Biochemist: The target is a RimJ/RimL family protein N-acetyltransferase from Actinomycetes.

Target sequence: MTDWFDRPVLAGAHVRLEPLSLDHAEGLFAASADPGIWTWLRHRQPSTVDEMRAIVAGSLAAHAAGKTVPWVQVDAGSGEVAGTTSYHDVEATDRGLCIGGTWIGAKWRRTGVNTEAKLLLLDRAFGDLGAERVAWHTDHRNERSQRAIERLGAAREGVLRRHRLRPDGSFRDTVVYSIVAEEWPPARERLVSKLAR

Starting minibinder sequence: SKDEKLLEVAIEIFKFLAEKNVENITKDDLLKFIESAAKKYKMSPAEVASDFIVVLEYDPGDQSPELAEQLDEYKEILSR

Predicted structure:
Amino acid sequence: MTDWFDRPVLAGAHVRLEPLSLDHAEGLFAASADPGIWTWLRHRQPSTVDEMRAIVAGSLAAHAAGKTVPWVQVDAGSGEVAGTTSYHDVEATDRGLCIGGTWIGAKWRRTGVNTEAKLLLLDRAFGDLGAERVAWHTDHRNERSQRAIERLGAAREGVLRRHRLRPDGSFRDTVVYSIVAEEWPPARERLVSKLAR
Amino acid sequence: SKDEKLLEVAIEIFKFLAEKNVENITKDDLLKFIESAAKKYKMSPAEVASDFIVVLEYDPGDQSPELAEQLDEYKEILSR
């Protein structure tokens, strides 16, 4: 029986998803220099590698507490750290999880690195783990994220009003999307076709 | 090592948050935790407080206004 909290390396031609570790902090700091990455995250942009290392330690502590399953996206061609992504809200009994805690450096956003990372995570979720549902939560103001999720073929389920407090003291409404198991094969085909180009 | 120390402190912070329920954390609880962790890991209280702030911001659970106010107080001290 596969453990939904395991973090195997997931490797493809364009990207390698490695289990998050403190050794990734320097690469993550470098990849996240664009302030726009931090607009939609709970953490403010770190000023130093040590601050990024503390963010990484927090994510690893959340993993140890059974809250998240974090990976780092590594460009298979260059070996550069490109970003991070996670499973969260993992409910193995209900066969569901969310994908989130996701950012990728601007250099990689419209590359095979980004596309293949989504493919590998969804293949693991629906294939290896047998998920019935994968969901995404994103800020209602974050139109880029909403459109990216919609391009995967995810269905918009609704809005959680006043769902989270933002660092600036305002409240975010959260848009919820999902893909269910029978929808994955055609969505998968689209991602595979996109990588072949 | 420094990385092992950082991870161990972060894990203890998550345990503290889980055990205390964020709404029930008193100023005394917070100061005792910070001092105890600082001693245990041979860190300054300021370093522990900085790590605590980062870990709390990562935790998507509800933060009480009182805990946020206490953390803002410690952020100010750290900036001196």
């Amino acid at each position: 029986m596969t453990d939904w909290f395991d973090r195997p390396v997931l490797a493809g031609a364009h990207v390698r998803l490695e289990p998050l570790s403190l050794d990734h902090a320097e690469g993550l700091f470098a990849a996240s220099a664009d302030p726009g990455i931090w607009t939609w995250l709970r953490h403010r942009q770190p000023s130093t590698v040590d601050e990024m290392r503390a963010i990484v330690a927090g994510s690893l502590a959340a993993h140890a507490a059974g809250k998240t399953v974090p990976w780092v996206q590594v460009d298979a061609g260059s070996g550069e750290v490109a970003g991070t992504t996670s499973y969260h809200d993992v409910e193995a009994t209900d066969r569901g999880l969310c994908i989130g805690g996701t950012w990728i450096g601007a250099k990689w956003r419209r590359t095979g690195v980004n596309t293949e990372a989504k493919l590998l995570l969804l293949d693991r979720a629906f294939g290896d783990l047998g998920a019935e549902r994968v969901a995404w939560h994103t800020d209602h103001r974050n139109e880029r994220s909403q459109r990216a999720i919609e391009r995967l073929g995810a269905a918009r389920e609704g809005v959680l009003r006043r769902h989270r407090l933002r660092p600036d003291g305002s409240f975010r409404d959260t848009v919820v999307y999902s893909i269910v198991a029978e929808e994955w094969p055609p969505a998968r085909e689209r991602l595979v076709s996109k990588l072949a180009r | 090592s420094k990385d092992e120390k950082l991870l161990e402190v972060a894990i203890e912070i998550f345990k503290f948050l889980a055990e205390k329920n964020v709404e029930n954390i008193t100023k005394d609880d917070l100061l005792k935790f910070i001092e105890s962790a600082a001693k245990k890991y041979k860190m300054s209280p300021a370093e522990v407080a900085s790590d605590f702030i980062v870990v709390l911001e990562y935790d998507p659970g509800d933060q009480s206004p009182e805990l946020a106010e206490q953390l803002d107080e410690y952020k100010e001290i750290l900036s001196r």

Structural biologist: All the structures and binding changes here are computed predictions, with no measurement to confirm them.

Biochemist: What does K75Y, in the binder's fourth helix, do?

Structural biologist: Its predicted effect is negative. Neither the starting design nor this variant can be placed reliably on the target, so contacts offer no explanation.

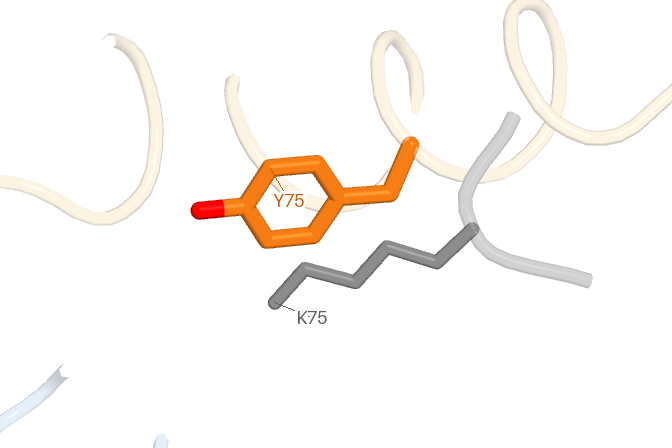
K75Y, with the old binder overlaid on the new pose, the old side chain gray and the new orange; target residues, blue in the close-ups, are too distant to appear. Each close-up shows one of several predicted models, with close polar atoms joined by dashes; the discussion ignores those that don't recur across predictions.

Biochemist: And D3L, in the first helix?

Structural biologist: The predicted effect is again negative. A charge gives way to a hydrophobic side chain, but the binding geometry remains uncertain.

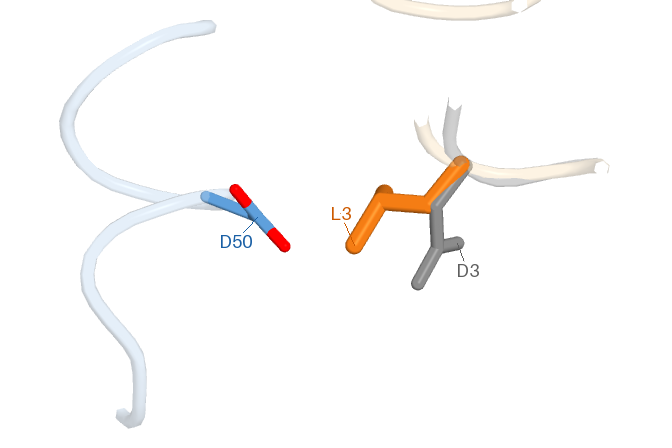
D3L and target Asp50, with the old binder overlaid on the new pose.

Biochemist: How about Y58R, in the third helix?

Structural biologist: That comes out about neutral. Neither tyrosine nor arginine yields a dependable placement, and the starting design remains the incumbent.

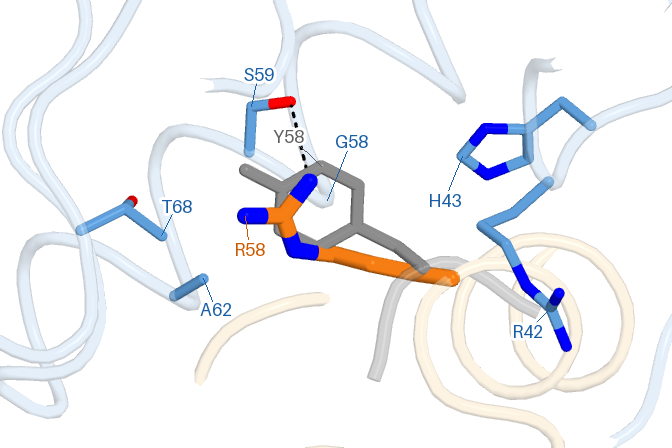
Y58R with target residues including His43, Gly58 and Ser59.

Biochemist: What about E57K, next door?

Structural biologist: Essentially no change is predicted. Reversing this charge leaves the binder's position unresolved.

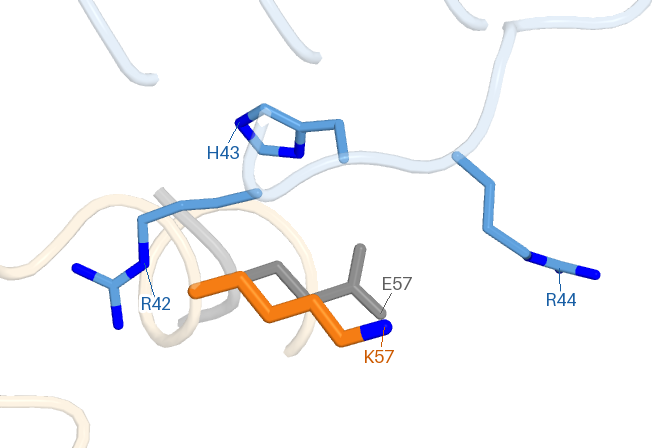
E57K with target Arg42, His43 and Arg44.

Biochemist: Suppose D3R, D51N and D59E come together.

Structural biologist: Their joint predicted effect is negative. They alter the first helix, the third helix and a loop, and without a trustworthy complex or separate variants, I can't blame any one swap.

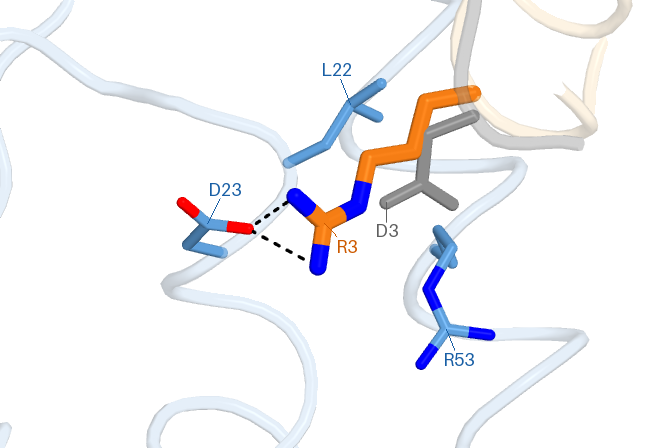
D3R with target Leu22, Asp23 and Arg53.

Biochemist: What happens with L6A?

Structural biologist: Trimming this first-helix leucine has a negative predicted effect. Hydrophobic surface is lost, but there are no reliable contacts to interpret.

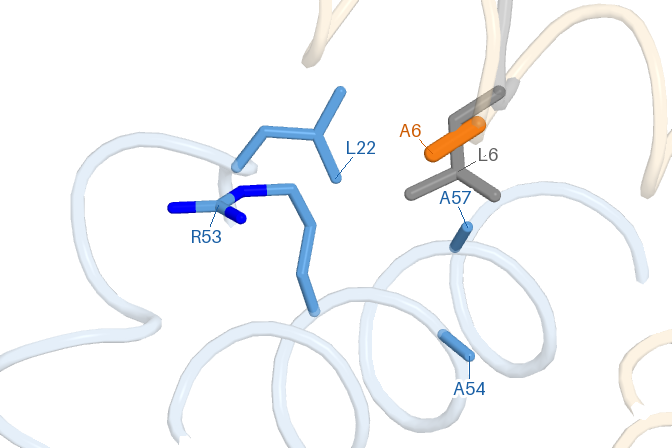
L6A with target Leu22, Arg53, Ala54 and Ala57.

Biochemist: And F14S, further along that helix?

Structural biologist: The prediction is roughly neutral, so the incumbent stays. The binder had no settled placement with Phe14, and its small, polar Ser14 only grazes target Ala61 and Ala65.

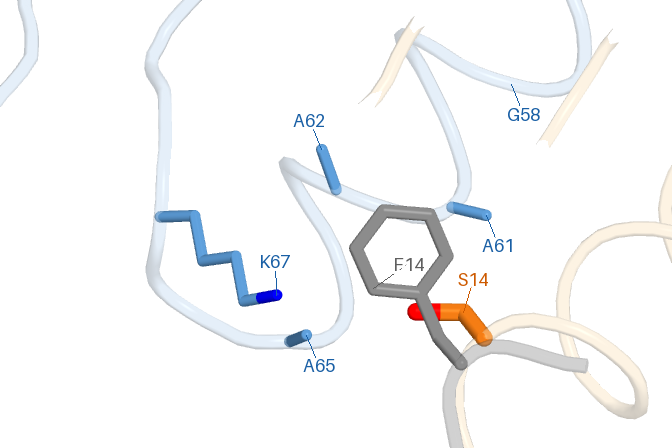
F14S with target residues including Ala61 and Ala65.

Biochemist: What if the swap is F14M?

Structural biologist: The predicted effect is positive, making this the incumbent. Where phenylalanine gave no clear placement, binder Met14 rests against target Ala61, Ala62 and Lys67. A flexible hydrophobic chain may fit this alanine-rich surface better than a rigid ring, while reaching further than serine.

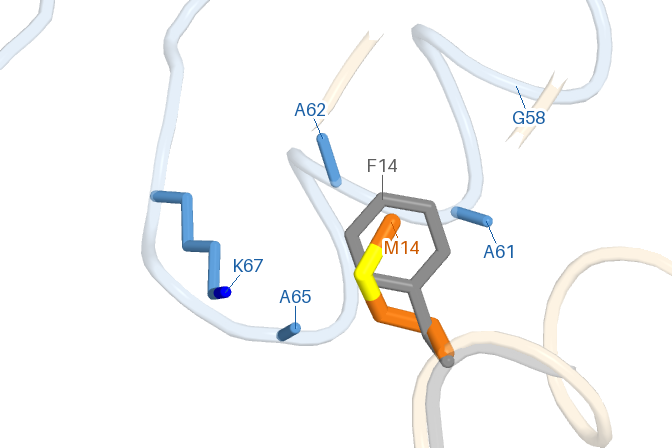
F14M with target residues including Ala61, Ala62 and Lys67.

Biochemist: How do I11L, E57A and D62I fare on top of that?

Structural biologist: Their predicted effect is strongly positive, and all three are kept. Binder Leu11 touches target Ala61, as isoleucine did. Binder Ala57 retains glutamate's contact with target His43 and adds Arg42. In the binder's fourth helix, Asp62 brushed target Lys67, whereas Ile62 has no consistent partner.

Elsewhere, binder Tyr58 gains a hydrogen bond to the backbone of target Ile55, and binder Pro60 loses contact with target Arg42. The third helix may sit better, but no single swap can take the credit.

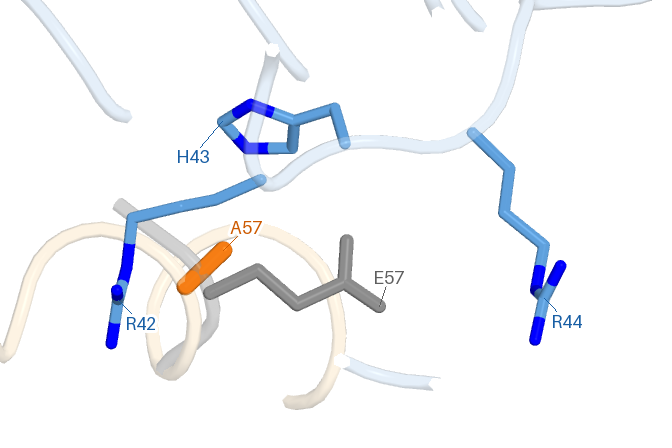
E57A with target Arg42, His43 and Arg44.

Biochemist: What does P65D do in the fourth helix?

Structural biologist: It has a positive predicted effect and joins the incumbent. Binder Pro65 simply leaned on target Leu165. Aspartate keeps that contact, hydrogen-bonds to the leucine's backbone and forms salt bridges with target Arg42 and Arg164. Binder Ile62 also meets target Phe171. Pairing an acid with this basic patch probably explains the gain.

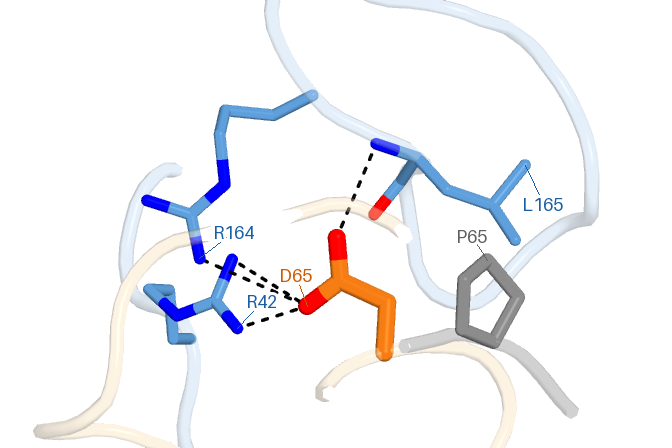
P65D with target Arg42, Arg164 and Leu165, the old binder overlaid on the new pose.

Biochemist: And A57Q, back in the third helix?

Structural biologist: The predicted effect is about neutral, so alanine stays. Binder Ala57 touches target His43 and uses its own backbone to hydrogen-bond with target Arg42. Glutamine lies against both and bonds to the His43 backbone instead. Hydrogen bonds appear elsewhere while some packing disappears, so the changes may cancel.

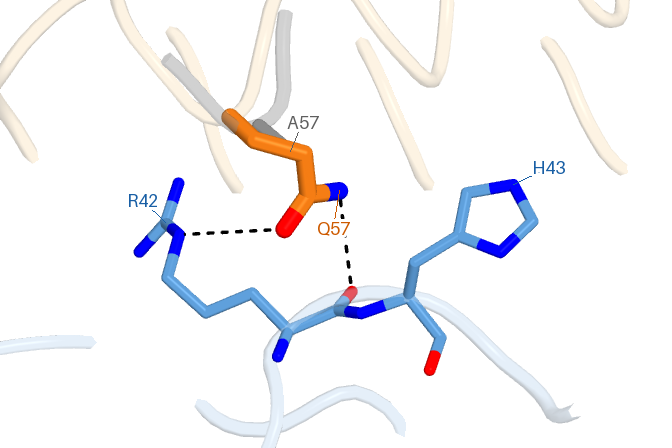
A57Q with target Arg42 and His43.

Biochemist: What about Y58I, I62W and D65W together?

Structural biologist: The predicted effect is strongly negative. Binder Ile58 keeps tyrosine's contacts with target Gly58 and Ala62, but loses His43, Ser59 and the bond to Ile55. Binder Trp62 gives up target Phe171 and only skims Leu165. Binder Trp65 touches target Leu165 and Pro167, bonding to the latter's backbone, but both salt bridges vanish. Any of these losses could contribute.

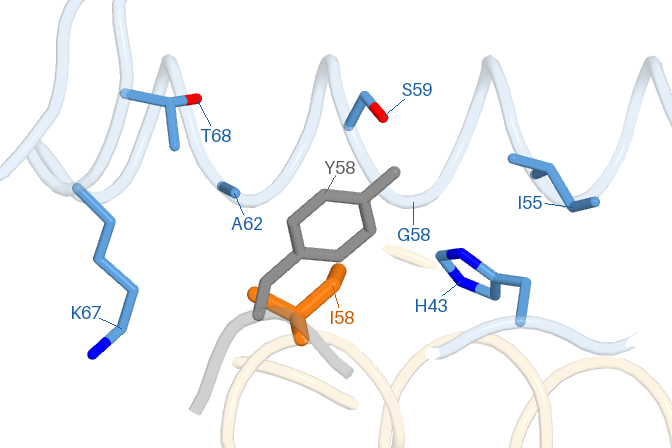
Y58I with target residues including His43, Ile55, Gly58 and Ala62.

Biochemist: How does V54I, in the third helix, compare?

Structural biologist: Positive is the prediction, and this variant becomes the incumbent. Binder Val54 contacted target His43 and Ile55. Isoleucine also reaches target Ala54, although its backbone no longer bonds to His43. The extra carbon plausibly fills space along the target helix. Meanwhile, binder Tyr58 meets target Thr68, binder Lys75 approaches target Arg44, and binder Leu6 leaves target Ala57.

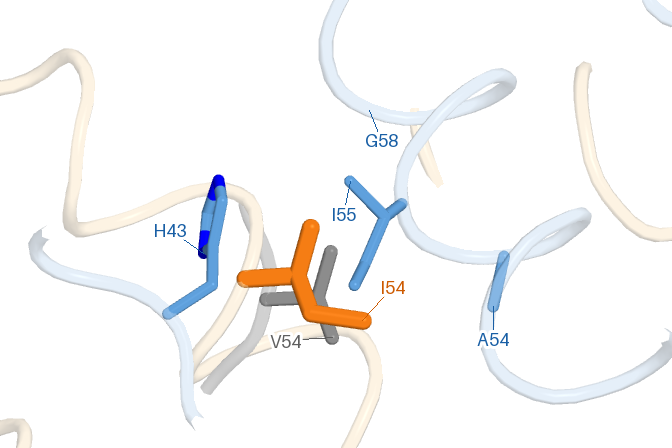
V54I with target His43, Ala54, Ile55 and Gly58.

Biochemist: What does K75Y do in this background?

Structural biologist: It has a large negative predicted effect. Binder Lys75 sits near the like charge of target Arg44, so replacing it might seem helpful, but tyrosine finds no lasting partner. Target Arg164 loses its contacts with binder Ile62 and the Asp59 backbone, and target Thr68 loses binder Tyr58. In exchange, binder Leu6 and Ala10 meet target Ala57, and binder Ile54 regains the backbone bond to target His43. The cost may be indirect, as the local contacts don't explain it.

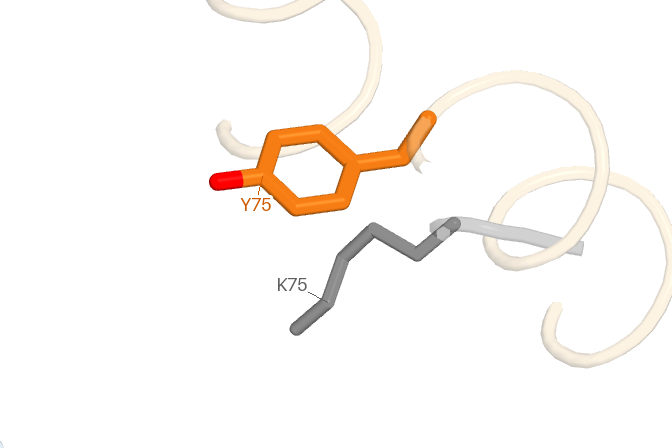
K75Y, with no target residue near enough to draw.

Biochemist: And D65Y?

Structural biologist: Here the predicted effect is negative, and aspartate stays. Binder Tyr65 lies against target Leu165 and Gly169, but forfeits the salt bridges to Arg42 and Arg164 and the bond to Leu165's backbone. Other contacts shift as with K75Y. Since aspartate also outperforms proline, its charge and hydrogen bonding probably matter more than bulk.

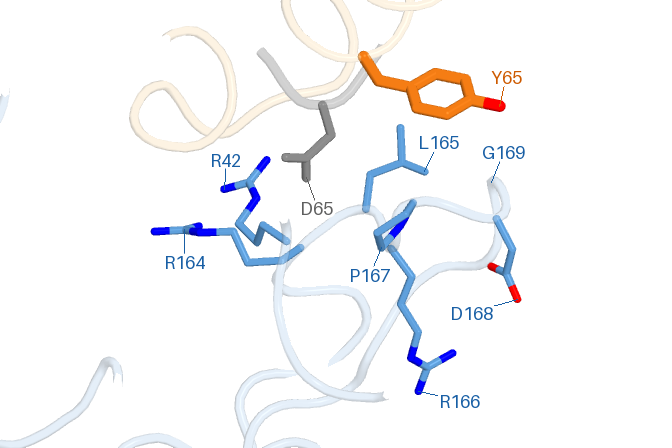
D65Y with target residues including Arg42, Arg164, Leu165 and Gly169.

Biochemist: What about A10S, in the first helix?

Structural biologist: The predicted effect is close to neutral, leaving the incumbent in place. Alanine and serine both just brush target Ala57, Gly58 and Ala61, so the hydroxyl apparently adds little.

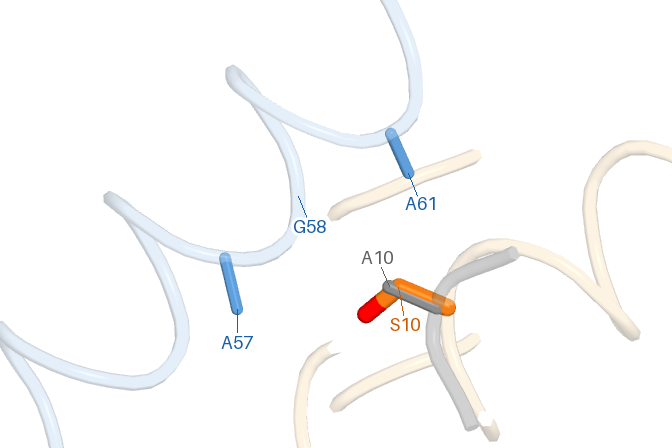
A10S with target Ala57, Gly58 and Ala61.

Biochemist: Which design is best overall?

Structural biologist: The one carrying I11L, F14M, V54I, E57A, D62I and P65D. Their predicted effect relative to the start is strongly positive, and the interface is modelled with confidence.

Final sequence: SKDEKLLEVALEIMKFLAEKNVENITKDDLLKFIESAAKKYKMSPAEVASDFIIVLAYDPGIQSDELAEQLDEYKEILSR

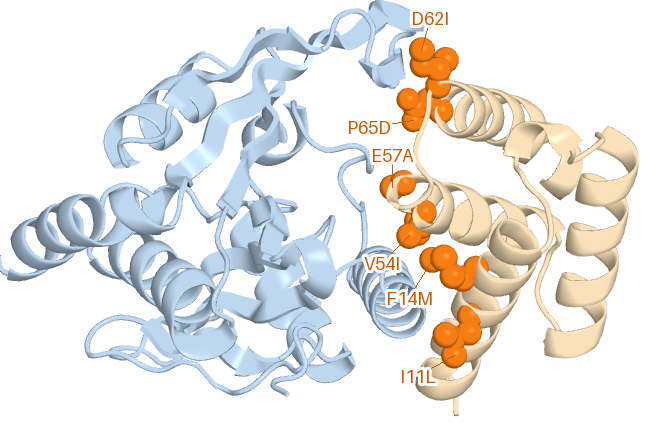
The whole final complex, with the target pale blue, the binder pale orange and side chains that differ from the start as orange spheres.

Biochemist: So what does this target want from a binder?

Structural biologist: The predictions favor hydrophobic side chains along the target helix running through Ala54 to Ala65. Single swaps support methionine at binder position 14 and isoleucine at 54, with binder Leu6, Leu7, Leu11 and Tyr58 completing that surface. Nearby, alanine suffices at binder position 57, and binder Ile62 meets target Arg164 and Phe171.

They also favor acids facing the target's arginines, above all binder Asp65 against Arg42 and Arg164. Binder Asp3 and Asp72 pair with target Arg53 and Arg44, respectively, while binder Lys2 pairs with target Asp50, though the evidence for positions 2 and 72 is only structural.

On the binder, the predictions argue against shortening Leu6, trading Asp3 for leucine, putting aromatics at 65 or replacing Lys75 with tyrosine. Keeping Tyr58 looks prudent too, although its replacement comes out negative only alongside other swaps.